The starting design was a nanobody modelled against the UPF0102 protein A2X94_13325 from an unclassified Bdellovibrionales bacterium. Binding effects here were inferred by computation, as were the structures, and nothing was measured.

Target: MGKYSRDLGIRAEEDALVWLLNCYRMRLLLRNFRCKVGEIDLILEEELPDGERELVFVEIRSRAEGSWVSALESVSFSKRRKLKRAIGMFLLRYDGRAKSARVDVLAQNGGAWEHIRNIRMDL

Starting nanobody, numbered sequentially rather than by an antibody scheme: QVQLVESGGGLVQAGGSLRLSCAASGSNFIDYWQGWYRQAPGKQRELVAAIFRGNFKFYADSVKGRFTLSRDNAKNTVYLQMNSLKPEDTAVYYCNVEYAEDYWGQGTQVTVSS

The two are predicted to dock like this:
């Protein structure tokens, strides 16, 4: 990855975070979590309408990453497995109050965000 | 090695309930992903529910509110309580444990008649 490509990725992640915080009752816990087995772009905690809390693991995508595909199709089988493993590593250290979690994809398409909530995590 | 034994499948009327069990042997899986996948004829295998460390739960949208995943750590067993069953829940259900490698059970058939 070149420096130019990395800088564009950082800006996309910042824009995605701002979008999420404006749209939902979420609090950022961590960004750019990396471990031996994978990485997670954003980790947030959402306050649900019933007062319960849920962890939200977000994968951020842009059209610059390849040909046009749906947000769901843009997260490959191999990437989903690595994401699941990285989530497990994060959860070993998590001491907050959430008892459930989901994985979302946020994809930028033509200046708009497509938000896919609770994607399938294939093993 | 690790063995997973599934039980609790069967035939049930729509609106009914079943409880699946997955007993694991060979190691303690407290810090592992455990869960259930299902595969209907002609469909891809899909995650139904997963649990990590006995308390973090992930559910497919299609089963949220109807299915409940739980773990008995003393018995090293994961349970899937399936309520309000629908014909589209008909599938072979597979127990899965991920620890360094993936381990799968043999599958148990769930058939929901209308």
């Amino acid at each position: 990855m070149g420096k130019y490509s990395r800088d564009l990725g950082i800006r996309a992640e910042e824009d995605a975070l701002v979008w999420l915080l404006n749209c939902y009752r979420m609090r950022l816990l961590l960004r750019n979590f990396r471990c031996k087995v994978g990485e997670i772009d954003l980790i947030l905690e959402e306050e649900l309408p019933d007062g319960e809390r849920e962890l939200v693991f977000v994968e951020i995508r842009s059209r610059a990453e390849g040909s046009w595909v749906s947000a769901l199709e843009s997260v490959s089988f191999s990437k989903r497995r690595k994401l699941k493993r990285a989530i497990g590593m994060f959860l070993l250290r998590y001491d907050g109050r959430a008892k459930s979690a989901r994985v979302d994809v946020l994809a930028q398409n033509g200046g708009a965000w497509e938000h896919i909530r609770n994607i399938r995590m294939d093993l | 090695q690790v063995q997973l034994v599934e039980s609790g499948g069967g035939l049930v009327q729509a609106g009914g309930s079943l409880r699946l069990s997955c007993a694991a042997s060979g190691s303690n899986f407290i810090d592992y992903w455990q869960g259930w996948y299902r595969q209907a004829p002609g469909k891809q295998r899909e995650l139904v529910a997963a649990i990590f460390r006995g308390n973090f739960k992930f559910y497919a949208d299609s089963v949220k509110g109807r299915f409940t995943l739980s773990r008995d750590n003393a018995k090293n067993t994961v349970y899937l309580q399936m309520n309000s069953l629908k014909p589209e829940d008909t599938a072979v259900y597979y127990c899965n444990v991920e620890y360094a490698e993936d381990y799968w059970g043999q599958g148990t058939q769930v058939t929901v008649s209308s």

The nanobody's W33, F52 and R53 lay along a target helix bearing K84, G88, L91 and L92. Further along CDR2, its K57 paired backbone to backbone with target K99 and A101. In CDR3, E98 and D102 formed salt bridges to the helix's basic residues.

The first design changed F to Y at position 58 and E to G at position 98. F58 had packed against target A101, R102 and M121, and E98 had bridged to K84 and R85. Predicted affinity fell sharply, and no reliable pose emerged. Losing the charge pairing or crowding in a hydroxyl could each have been responsible.

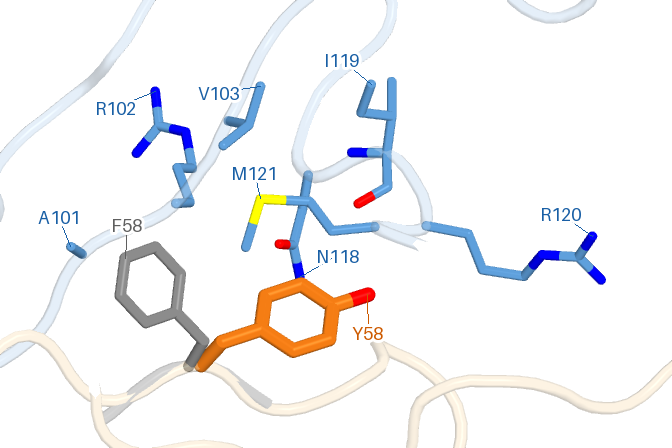
F to Y at position 58, overlaid on the earlier pose near target A101, R102 and M121, with the old side chain gray, the new one orange and target residues blue. Throughout, dashed lines are the polar contacts of just the one model drawn; the discussion ignores those that don't recur across predictions.

Next came F to N at position 52, whose ring had rested on target G88, L91 and L92. This was predicted to impair binding severely, leaving the placement uncertain. Glycine leaves room on a helix surface for a ring, and a small polar amide probably could not cover that greasy patch.

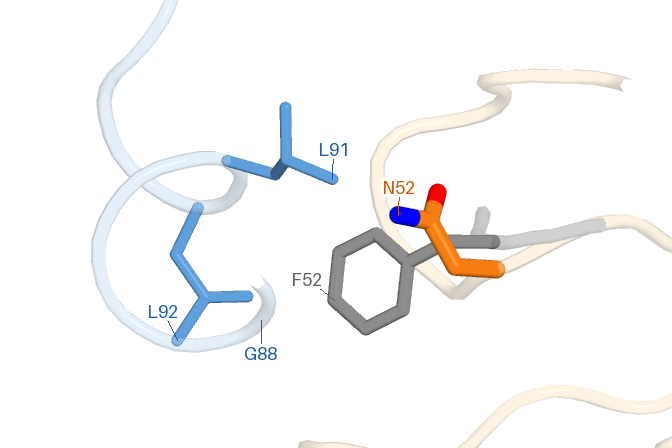
F to N at position 52, with target G88, L91 and L92.

D to Y at position 31 was paired with F to L at position 58. D31 had only grazed target L92, while F58 lay against A101, R102 and M121. The pair was computed to be highly unfavorable. With no dependable pose, added bulk at 31 could not be separated from lost ring packing at 58.

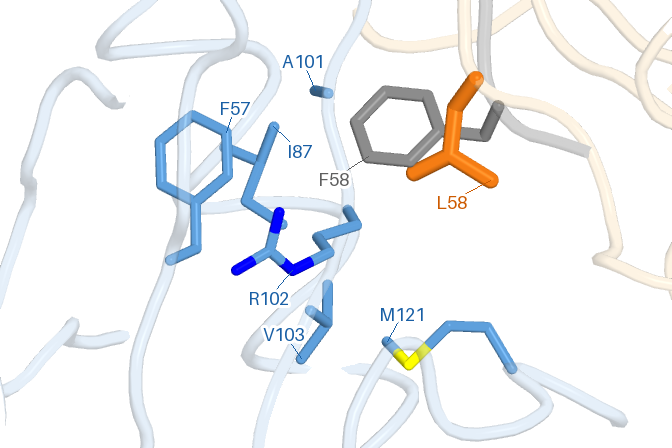
F to L at position 58, with target A101, R102 and M121.

Another design took F to Q at position 56 and Y to L at position 59. F56 had touched target L55, L91 and Y94, and Y59's backbone had hydrogen-bonded to N118. Predicted affinity decreased steeply, and the complex could not be modelled with confidence. Leucine keeps the same backbone groups, so polar glutamine in a hydrophobic site was the likelier suspect, though unproven.

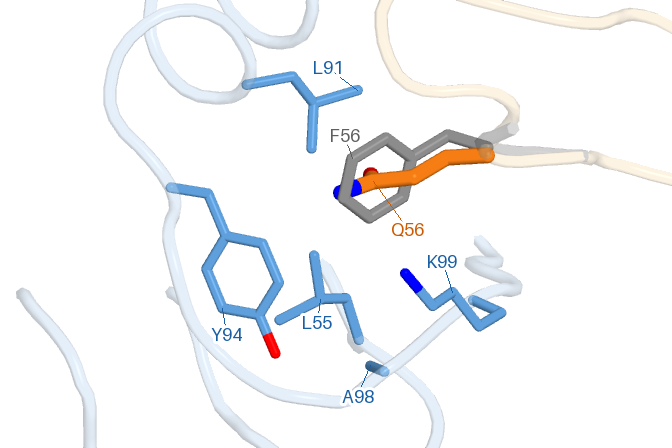
F to Q at position 56, overlaid on the earlier pose near target L55, L91 and Y94.

R to P at position 53 came with F to I at position 56. R53 had packed against target L92 and hydrogen-bonded to its backbone, and F56 had sat on L55, L91 and Y94. Together they were predicted to improve binding, and this became the running best. P53 kept the L92 packing without the hydrogen bond, while I56 touched L91, Y94, K99 and S100. Proline may have stiffened the loop, or isoleucine fitted more snugly.

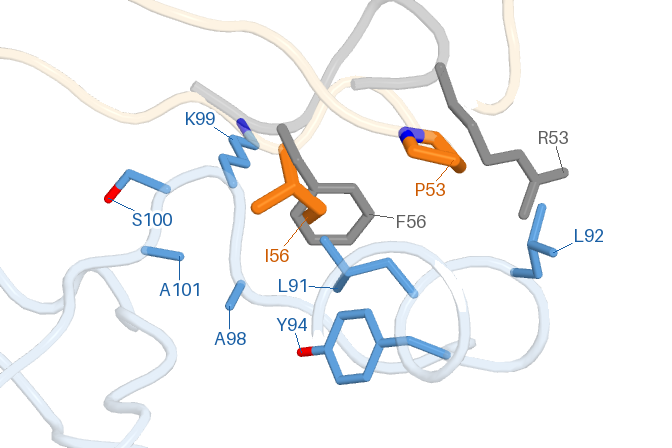
R to P at position 53 and F to I at position 56, with target L91, L92, Y94 and K99.

On that background came G to K at position 54, where glycine had made no lasting target contact. Predicted affinity rose, and the lysine was carried forward. It hydrogen-bonded to the backbone of target L92 and Y94. Carbonyls are left exposed where a helix ends, and a long, positively charged side chain plausibly capped them.

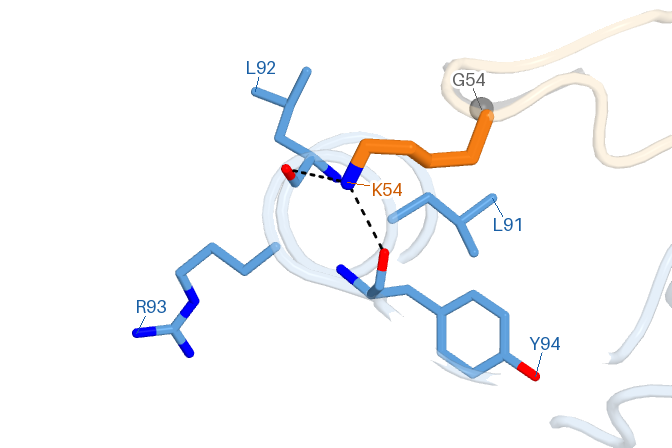
G to K at position 54, with target L92 and Y94.

W to F at position 33 replaced a ring that by then packed only against target K84. The substitution was computed to be favorable and joined the running best. F33 still touched K84, while the nanobody's D31, L47 and P53 gained contacts with target L92, M121 and G88, respectively. Although F58 lost some packing, the smaller ring may have let its neighbors settle closer.

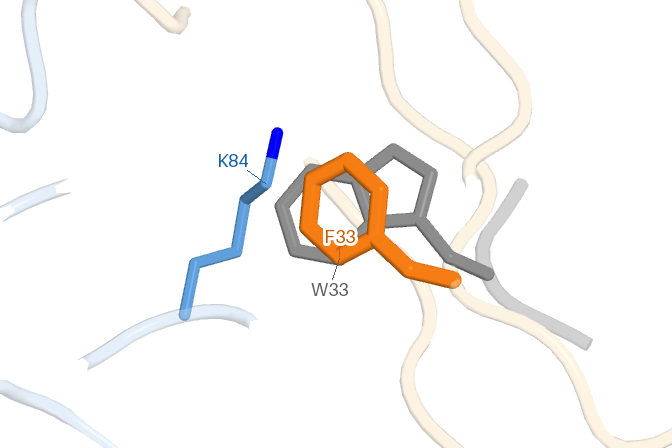
W to F at position 33, with target K84.

The next design changed F to Y at position 33 and I to L at position 56. F33 had touched target K84, and I56 now nestled among L55, L91, Y94 and K99 through A101. Predicted affinity fell a long way. Y33 kept K84, and L56 traded Y94 for A98, while the nanobody's D31 and P53 lost L92 and G88. Either the hydroxyl or the altered branching could have shifted the fit.

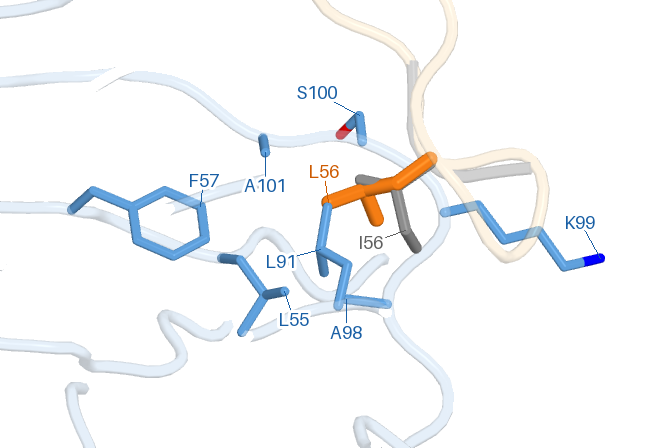
I to L at position 56, with target L55, L91, A98 and K99.

P to E at position 53 was combined with K to R at position 54. P53 had covered target G88, L91 and L92, and K54 had bonded to the backbone of L92 and Y94. This was predicted to impair binding greatly. R54 preserved both bonds, but E53 touched only L92, which pointed tentatively to the glutamate.

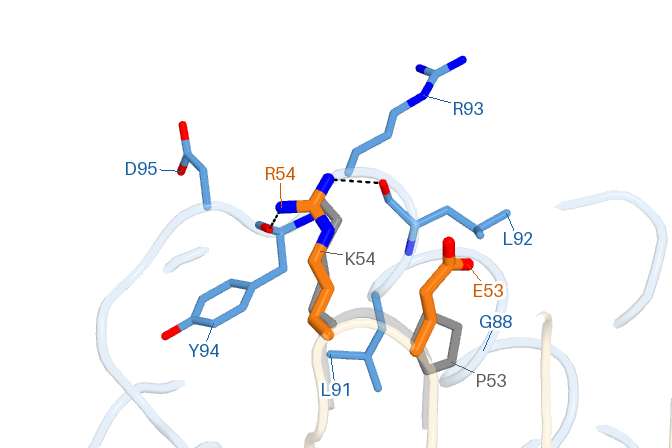
P to E at position 53 and K to R at position 54, with target G88, L91, L92 and Y94.

K to S at position 54 and I to L at position 56 altered the lysine bonded to target L92 and Y94 and the isoleucine packed between L91 and K99. The combination was computed to be strongly unfavorable and gave no trustworthy pose. Serine was probably too short to reach those carbonyls, though leucine may also have contributed.

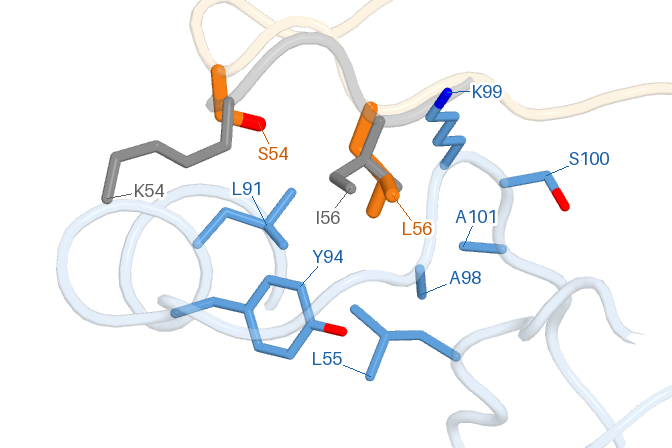
K to S at position 54 and I to L at position 56, with target L55, L91, Y94 and K99.

Then came P to I at position 53 and I to P at position 56, exchanging the residue on target G88, L91 and L92 with the one beside Y94 and K99. Predicted affinity decreased greatly. P56 retained all of isoleucine's partners, but I53 reached only L92, and K54 lost its bond to L92. Moving the proline may have reshaped the loop.

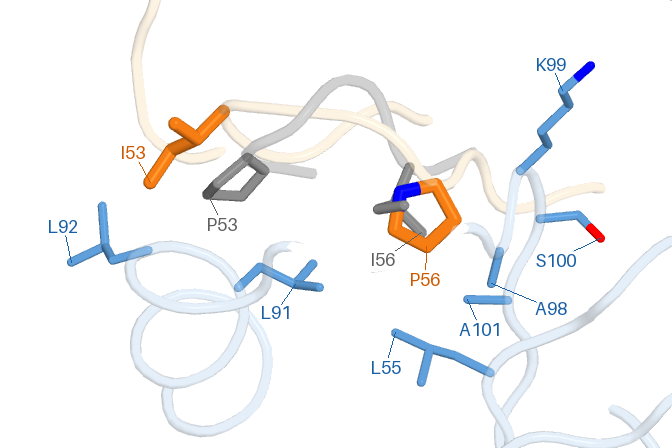
P to I at position 53 and I to P at position 56, with target L55, L91, L92 and K99.

P to E at position 53 was also tried alone, replacing the ring that sat on target G88, L91 and L92. Predicted affinity fell heavily. E53 merely brushed L92, and the nanobody's D31, F52 and I56 each lost a contact. Glutamate was thus enough for a large loss, perhaps because it is flexible and its charge suits neither leucines nor the negative end of a helix.

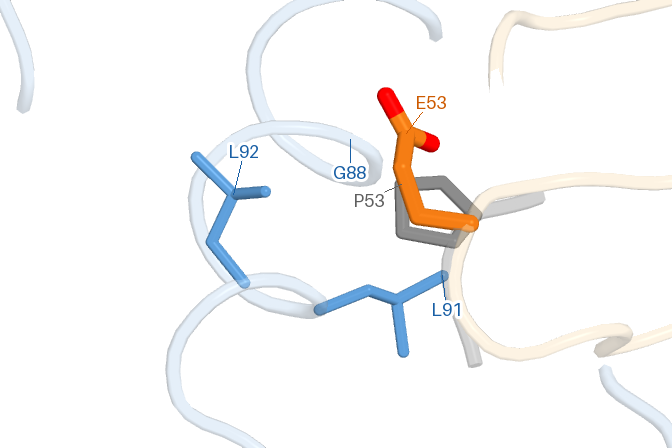
P to E at position 53, with target G88, L91 and L92.

K to M at position 57 changed the residue whose backbone paired with target K99 and A101. Predicted affinity stayed about level, and the running best kept its lysine. M57 made the same bonds, suggesting that the main chain mattered more here than the charge.

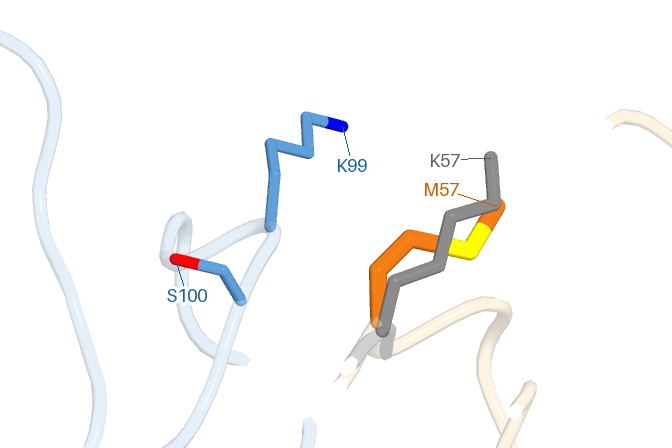
K to M at position 57, with target K99 and S100.

I to F at position 56 was tested with Y to F at position 59. I56 had filled the site between target L55, L91 and A101, and Y59's backbone had bonded to N118. The pair was predicted to impair binding markedly. F59 kept that bond, while F56 traded A101 for A98, and the nanobody's P53 lost L91. The larger ring may have displaced the loop, although the missing hydroxyl could also have mattered.

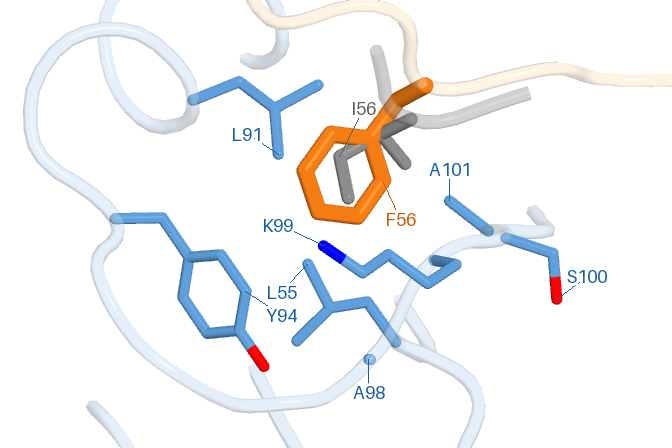
I to F at position 56, with target L55, L91, Y94 and A98.

P to F at position 53 and I to S at position 56 replaced two residues that flanked target L91. They were computed to be very unfavorable, and no convincing pose was found. Phenylalanine may have crowded the helix, or serine left a hydrophobic site underfilled.

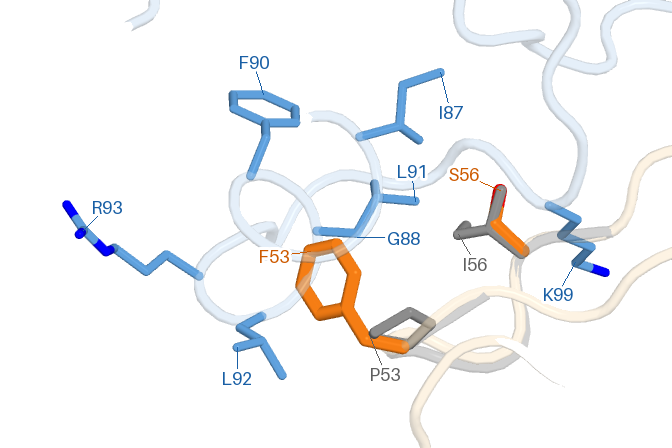
P to F at position 53 and I to S at position 56, overlaid on the earlier pose near target G88, L91, L92 and K99.

F to I at position 33 came with F to M at position 58. F33 had touched target K84, and F58 had touched R102 and M121. Predicted affinity increased, and both substitutions were kept. I33 packed against K84 and G88, and M58 against A101 and R102. Branched isoleucine may have matched the helix better, or flexible methionine the strand, but neither was tested alone.

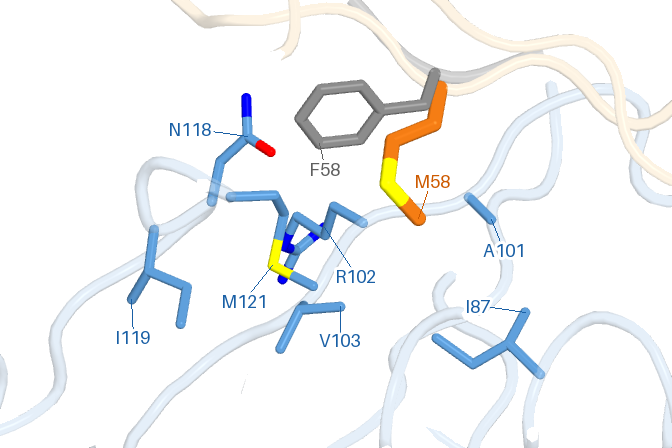
F to M at position 58, with target A101, R102 and M121.

That design was the best overall, with predicted affinity far above the start: QVQLVESGGGLVQAGGSLRLSCAASGSNFIDYIQGWYRQAPGKQRELVAAIFPKNIKMYADSVKGRFTLSRDNAKNTVYLQMNSLKPEDTAVYYCNVEYAEDYWGQGTQVTVSS

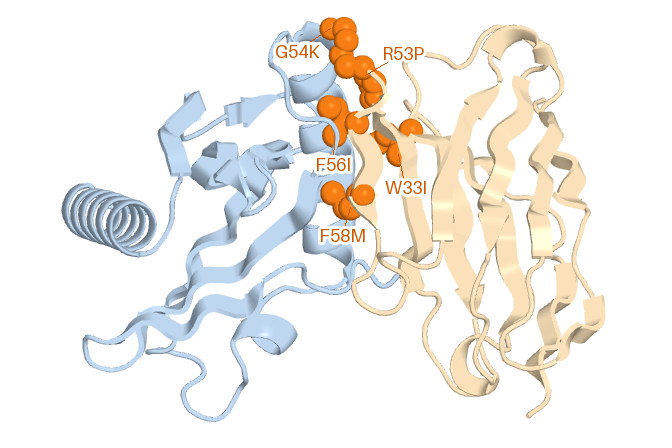
The final complex, with the target pale blue, the nanobody pale orange and side chains that differ from the start as orange spheres.

Overall, the predictions favored a closely fitted CDR2, with aromatic F52 over target G88 and L91, compact P53 against L91 and L92, and K54 reaching the backbone of L92 and Y94. They preferred less bulk than tryptophan at nanobody position 33. Hydrophobic I56 and M58 also featured, though each arrived with another substitution. Around this core, the best model kept backbone bonds from positions 57 and 59, and acidic E98 and D102 facing target K84, R85 and R81.

The clearest things to avoid were asparagine at 52 and glutamate at 53. Every design that replaced P53 or I56 was predicted to bind far worse, mostly with two substitutions at once, so hydrophobicity alone appeared insufficient without the matching shape.